# Mutating a nanobody against an Anaerofustis glutaredoxin domain

The target is a glutaredoxin domain-containing protein from Anaerofustis, possibly a single domain of it.

Target sequence: MKVTIYGMHKCINCRETMELFDSKKISYDFIEITDSTTTMKEFLKYRDNEKLFEEVKKENKIGIPFFVFEDGFKTLDIDKAINVIENN

Starting nanobody: QVQLVESGGGLVQAGGSLRLSCAASGSISSSSNMGWYRQAPGKQRELVATIYSGGYTLYADSVKGRFTISRDNAKNTVYLQMNSLKPEDTAVYYCRHYSRYGDDTDPYWGQGTQVTVSS

The two are predicted to dock like this:
Amino acid sequence: MKVTIYGMHKCINCRETMELFDSKKISYDFIEITDSTTTMKEFLKYRDNEKLFEEVKKENKIGIPFFVFEDGFKTLDIDKAINVIENN
Amino acid sequence: QVQLVESGGGLVQAGGSLRLSCAASGSISSSSNMGWYRQAPGKQRELVATIYSGGYTLYADSVKGRFTISRDNAKNTVYLQMNSLKPEDTAVYYCRHYSRYGDDTDPYWGQGTQVTVSS
């Protein structure tokens, strides 16, 4: 199952996630949200509209890494992302 | 703010064991990720192990099978059990605290504890 990760290479949590996914041979696309205004707007569309970002916004956090799966499942939680990948 | 206090470092012969502890205090969320990095002289800090808030663990390839990360949430303490130590494990070991929500930019680091493995 393929997953898209929105994040930043400067974010340590994002780098650890990529190291983990690489070590588990998990296929993913990484979108560096600071690459362009287009990638930033794409991320902000989720952050502004998805309920799962409610607590993120209250705490003045960015909300990365952010995981989007091909089937439409979305999460901020690496544990949940791994569980979906390992259990299909 | 979060304060991190590492302990348990020391001098040990190759093949020996050490157990590192890191107590976290201050504005600590029970749903944080915690981990260990190490830095040898003249090298960049490198990941050793992370334990995520849901219990998943990540290890560097160089330590898999030898090191075990665990945590005691009641004490806000993370542990690193280091077995079968090698001279290349010699480094300052730093505890690190992460935001659960995959944030971001400025990790909290402890002051570090020296581990020296003699041949």

The site spans the target's helical Ile12, Asn13, Glu16, Leu20, Lys24, Ile78, Asp79 and Ile82, and loop residues including Cys11, Lys61, Leu76 and Asp77. All structures and binding effects are computed, not measured. Every mutation is in the nanobody, and each variant is compared with the reference, the best design so far.

## Tyr98Lys

Tyr98 in CDR3 rests on target Asn13 and hydrogen-bonds to target Glu16. Our model suggests that Tyr98Lys hinders recognition. Lysine forms a salt bridge with Glu16, but the Asn13 packing and binder Tyr52's bond to Glu16 disappear. The charge pair apparently cannot replace the ring.

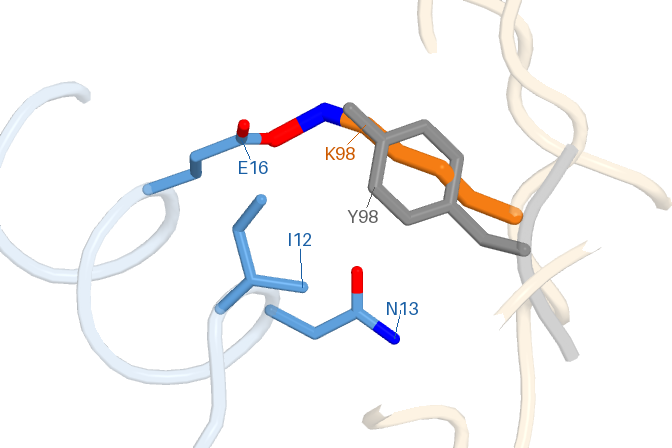
Tyr98Lys by target Asn13 and Glu16, with the old side chain gray, the new orange and target residues blue. Throughout, dashed lines are the polar contacts of just the one model drawn; the text goes by what most predictions agree on, which may be fewer bonds.

## Leu58Ile and Arg96Lys

Leu58 in CDR2 touches target Leu20, and Arg96 in CDR3 touches target Ile12. In silico, the pair should leave affinity about the same, so the reference stands. Ile58 still meets Leu20, while Lys96 pairs with target Glu16, which loses two other hydrogen bonds. Gains and losses may cancel.

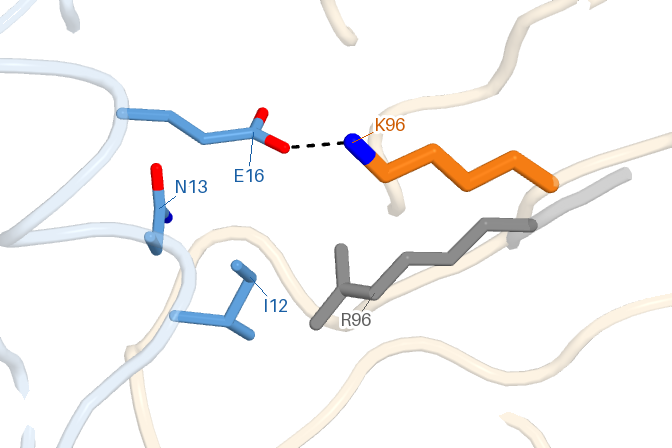
Arg96Lys by target Ile12, Asn13 and Glu16.

## Ser99Gly and Asp104Ala

In CDR3, Ser99 hydrogen-bonds to target Lys61, and Asp104 grazes target Cys11 through Asn13. Given these mutations, the variant is expected to fall short of the reference. Ala104 settles against Cys11, but the Lys61 bond is lost, and glycine may loosen the loop.

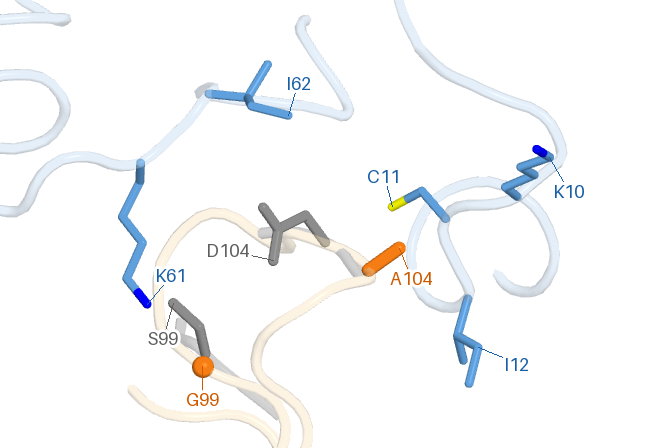
Ser99Gly and Asp104Ala by target Cys11, Ile12 and Lys61.

## Tyr56His

Tyr56 in CDR2 lies against target Lys24 and Ile82. The Tyr56His variant is predicted to gain affinity and becomes the reference. Histidine keeps both contacts and adds a hydrogen bond to Lys24. Its ring probably suits this spot because it can both pack and accept a bond from lysine.

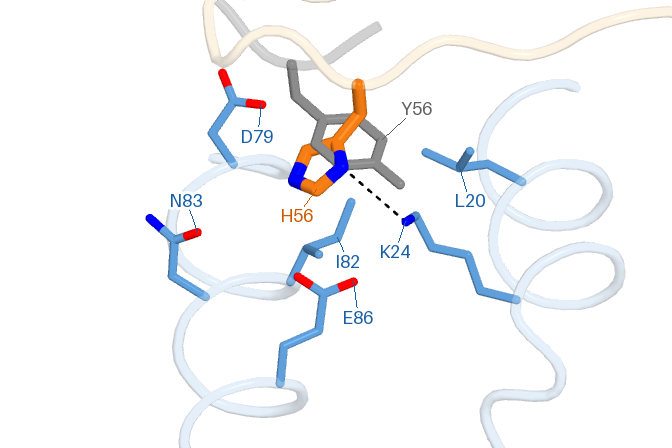
Tyr56His by target Lys24, Asp79 and Ile82.

## Arg96Asp

Arg96 now touches target Ile12, hydrogen-bonds to target Asn13 and forms a salt bridge with target Glu16. Our model suggests that Arg96Asp severely hinders recognition. Aspartate gives up those contacts and puts negative charge beside Glu16. Repulsion is a likely cause, consistent with the earlier tolerance of lysine.

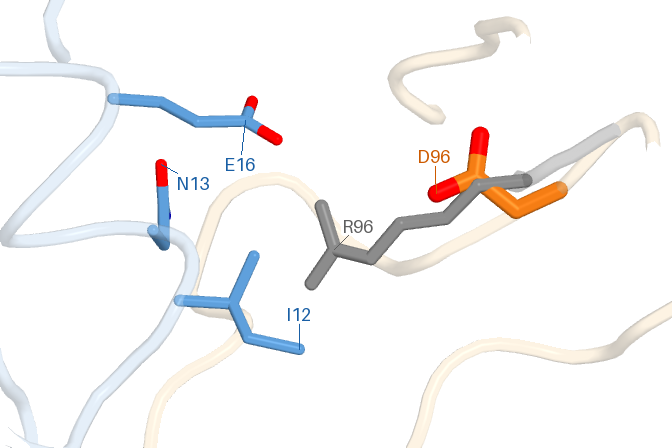
Arg96Asp by target Ile12, Asn13 and Glu16.

## Tyr98Arg and Asp104Leu

Tyr98 contacts target Asn13 and Glu16, while Asp104 now rests on target Cys11 and Ile12, bonding to the latter's backbone. In silico, the pair should lower affinity. Arg98 engages Asn13 and pairs with Glu16, but Leu104 loses the backbone bond and most contact. Either that loss or the missing ring could be responsible.

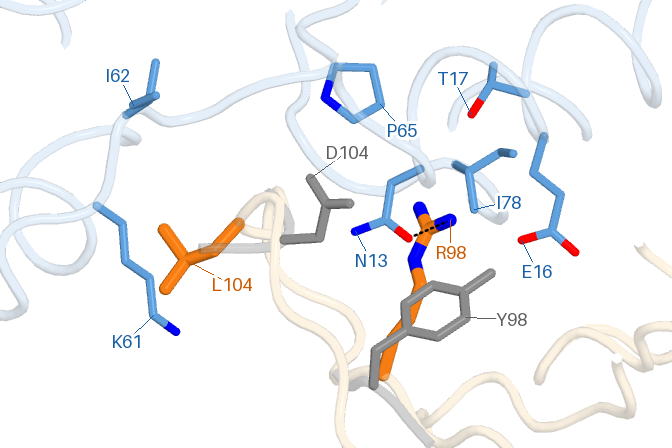
Tyr98Arg and Asp104Leu by target Asn13, Glu16 and Lys61.

## Tyr52Lys and Gly102Thr

Tyr52 in CDR2 hydrogen-bonds to target Glu16 and covers target Leu20 and Ile78. The backbone of Gly102 in CDR3 bonds to target Asn13. Given both mutations, the variant is expected to bind less well than the reference. Thr102 keeps the backbone bond, and Lys52 keeps the packing while pairing with Glu16. Lysine may suit the hydrophobic patch poorly, and binder His56 also shifts off target Lys24.

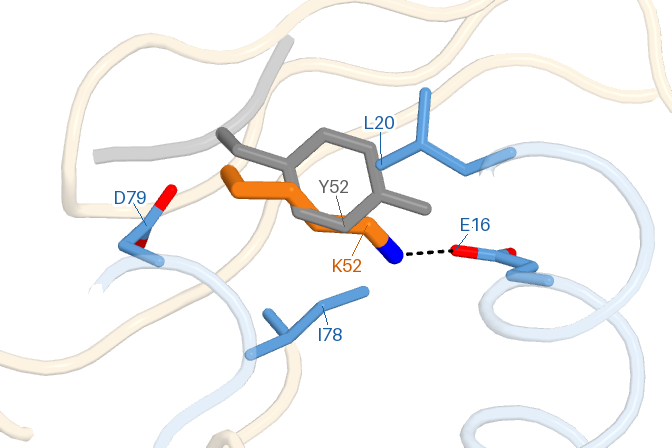
Tyr52Lys by target Glu16, Leu20 and Ile78.

## Tyr52Asn

Here Tyr52, spanning target Glu16, Leu20 and Ile78, changes alone. The Tyr52Asn variant is predicted to lose much of its affinity. The complex cannot be placed reliably, so its contacts are unknown. A short polar side chain plausibly leaves the hydrophobic patch uncovered.

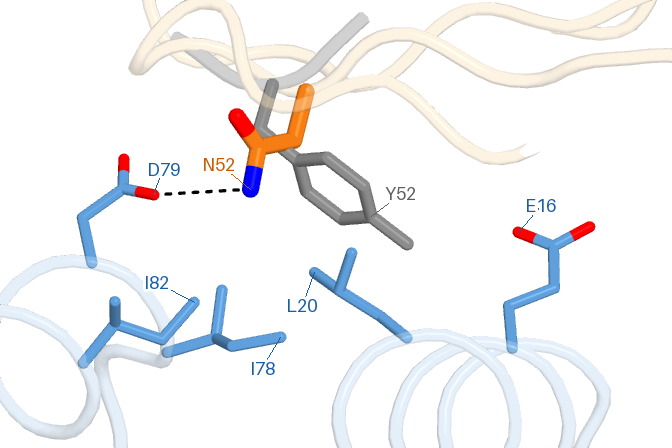
Tyr52Asn by target Glu16, Leu20 and Ile78.

## Tyr98Trp and Pro107Ala

Tyr98 contacts target Asn13 and Glu16, while Pro107 in CDR3 only brushes target Ile12. Our model suggests that the pair enhances recognition, and both join His56 in the reference. Trp98 lies against Asn13 and hydrogen-bonds to it, whereas Ala107 makes no lasting contact. Glu16 loses its bonds to binder positions 52, 96 and 98 but gains contact with framework Leu47. The larger ring may drive the gain, though the mutations are not tested separately.

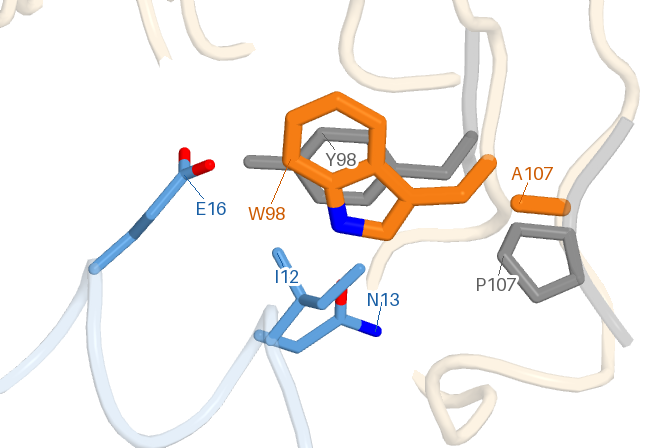
Tyr98Trp and Pro107Ala by target Ile12, Asn13 and Glu16.

## Gly54Phe and Gly102Arg

Gly54 in CDR2 and Gly102 make backbone hydrogen bonds to target Asp79 and Asn13, respectively. In silico, these mutations should lower affinity sharply. Phe54 presses on Asp79 and Arg102 pairs with target Glu59, but both backbone bonds vanish, as does binder Tyr52's contact with target Ile78. Bulk at 54 may displace CDR2.

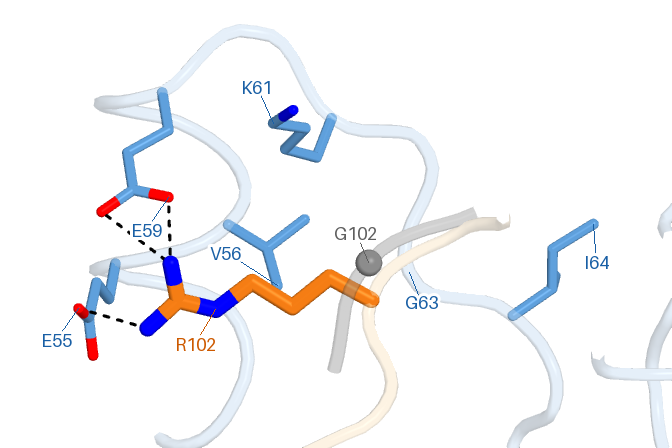
Gly102Arg by target Val56, Glu59 and Lys61.

## Arg100Glu and Asp103Tyr

In CDR3, Arg100 forms a salt bridge with target Asp77, and Asp103 touches target Ile62. Given both mutations, the variant is expected to fall far short of the reference. Tyr103 makes backbone bonds to target Asn13 and Ile64, but Glu100 scarcely reaches Asp77. Turning an attractive pair into like charges probably contributes.

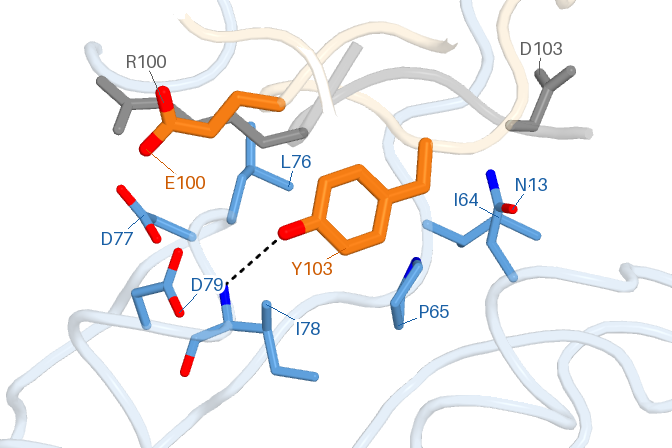
Arg100Glu and Asp103Tyr by target Asn13, Ile64 and Asp77.

## Gly54His and Gly102Tyr

These glycines bond through their backbones to target Asp79 and Asn13. The variant is predicted to suffer a large loss of affinity. Both bonds disappear, although His54 touches Asp79 and Tyr102 gains contacts along the target from Val56 to Ile64. Binder Arg100 also loses its salt bridge, suggesting that the added bulk disturbs the existing fit.

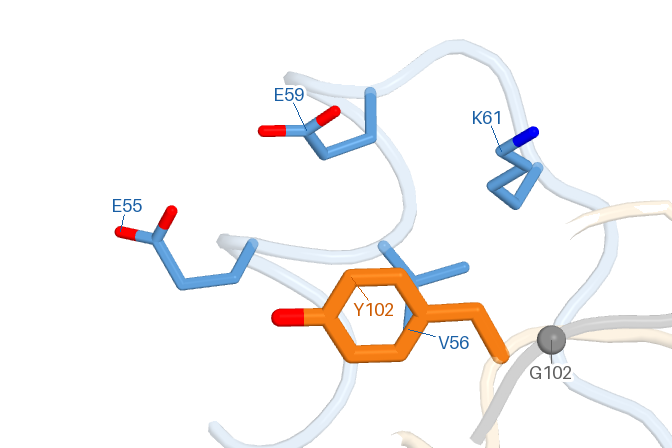
Gly102Tyr by target Val56, Glu59 and Lys61.

## Leu58Phe and Gly102Ile

Leu58 sits against target Glu16, Glu19 and Leu20, and Gly102 bonds to target Asn13. Our model suggests that the pair strongly hinders recognition. Ile102 keeps that bond, while Phe58 trades Glu16 for target Ser23, and binder His56 loses its packing against target Lys24. The ring may crowd the helix, but the contacts do not clearly explain so large a drop.

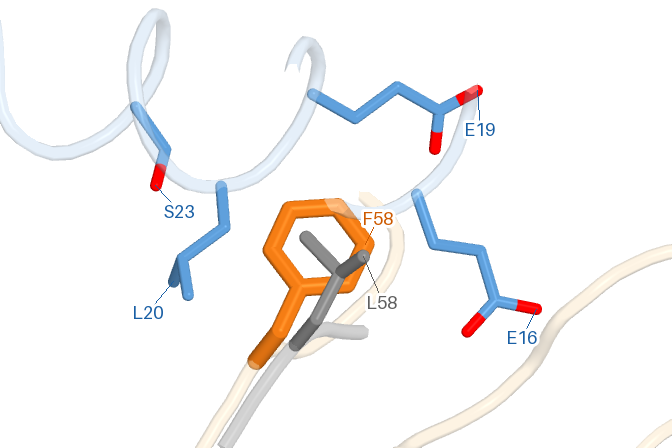
Leu58Phe by target Glu16, Glu19, Leu20 and Ser23.

## Tyr52Leu and Tyr101Ile

Tyr52 covers target Leu20 and Ile78, and Tyr101 in CDR3 touches target Leu76. In silico, the pair should lower affinity. Ile101 retains Leu76, but Leu52 reaches only Ile78, and binder Trp98 loses its packing against target Asn13. Hydrophobicity without tyrosine's reach may be insufficient at 52.

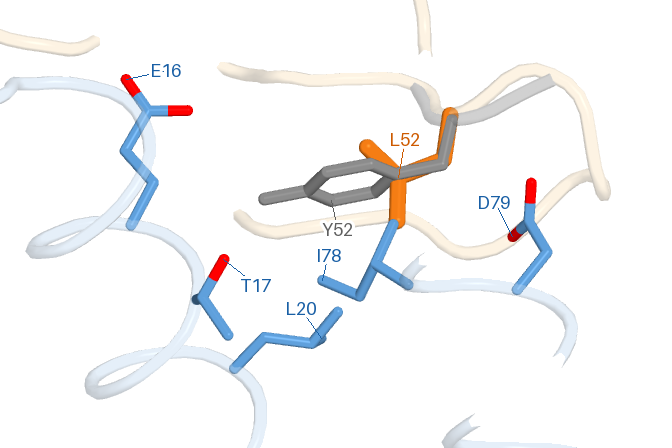
Tyr52Leu by target Leu20 and Ile78.

## Gly102Leu

Gly102, with its backbone bond to target Asn13, now changes alone. Given Gly102Leu, the variant is expected to roughly equal the reference, which stays. Leu102 loses the bond and only skims the target, while binder Asp106 pairs with target Lys61. This tolerance hints that positions 54 and 58 drove the earlier large losses, though other residues at 102 may behave differently.

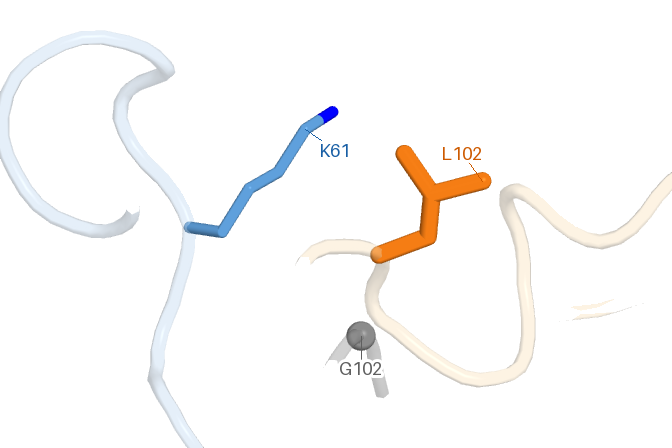
Gly102Leu by target Lys61.

## Thr57Phe and Asp104Phe

Thr57 in CDR2 grazes target Leu20, while Asp104 touches target Cys11 and Ile12 and bonds to the latter's backbone. The variant is predicted to lose affinity. Phe57 adds no firm contact, and Phe104 meets target Met8 and Cys11 but leaves Ile12. Losing the backbone bond may outweigh the new packing.

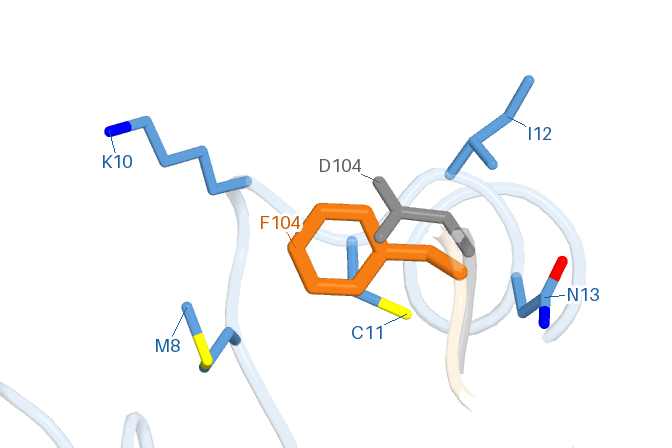
Asp104Phe by target Met8, Cys11 and Ile12.

## Ser53Asn and Arg100Asn

Ser53 in CDR2 hydrogen-bonds to target Asp79, and Arg100 forms a salt bridge with target Asp77. Our model suggests that the pair enhances recognition, and both are kept. Asn53 hardly contacts Asp79, while Asn100 rests on Asp77 and hydrogen-bonds to it. A short amide may be easier to hold in place than arginine, but the contacts neither explain the gain nor assign it to one mutation.

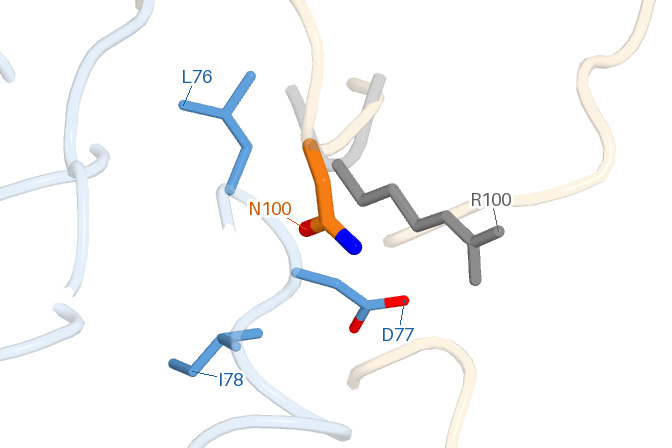
Arg100Asn by target Leu76, Asp77 and Ile78.

## The resulting design

The best design carries Ser53Asn, Tyr56His, Tyr98Trp, Arg100Asn and Pro107Ala. It has a confidently modelled interface and is predicted to bind far better than the start.

Final sequence: QVQLVESGGGLVQAGGSLRLSCAASGSISSSSNMGWYRQAPGKQRELVATIYNGGHTLYADSVKGRFTISRDNAKNTVYLQMNSLKPEDTAVYYCRHWSNYGDDTDAYWGQGTQVTVSS

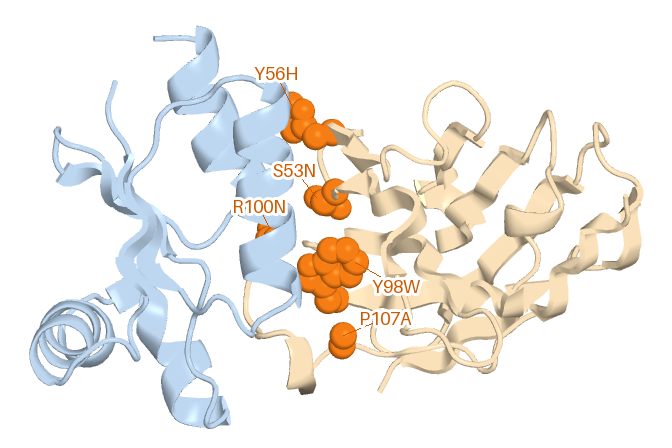
The final complex, with the target pale blue, the binder pale orange and mutated side chains as orange spheres.

## What this target wants

In CDR2, the predictions favor tyrosine at 52 over target Leu20 and Ile78, histidine at 56 against target Lys24 and Ile82, glycine at 54 beside target Asp79, and leucine or isoleucine at 58. Framework Tyr37 and Leu47 and CDR2 Thr50 surround target Glu16 but remain untested.

In CDR3, they favor a positive residue at 96 near target Glu16, an aromatic hydrogen-bond donor at 98 on target Asn13, asparagine at 100 facing target Asp77, and aspartate at 104 beside target Cys11 and Ile12. The preferences at 54, 58, 100 and 104, and for tryptophan over tyrosine at 98, rest on paired mutations and are less certain.

The predictions argue against acids at 96 or 100, rings at 54 or 58, hydrophobic replacements at 104, and giving up the rings at 52 or 98, even for a salt bridge with target Glu16.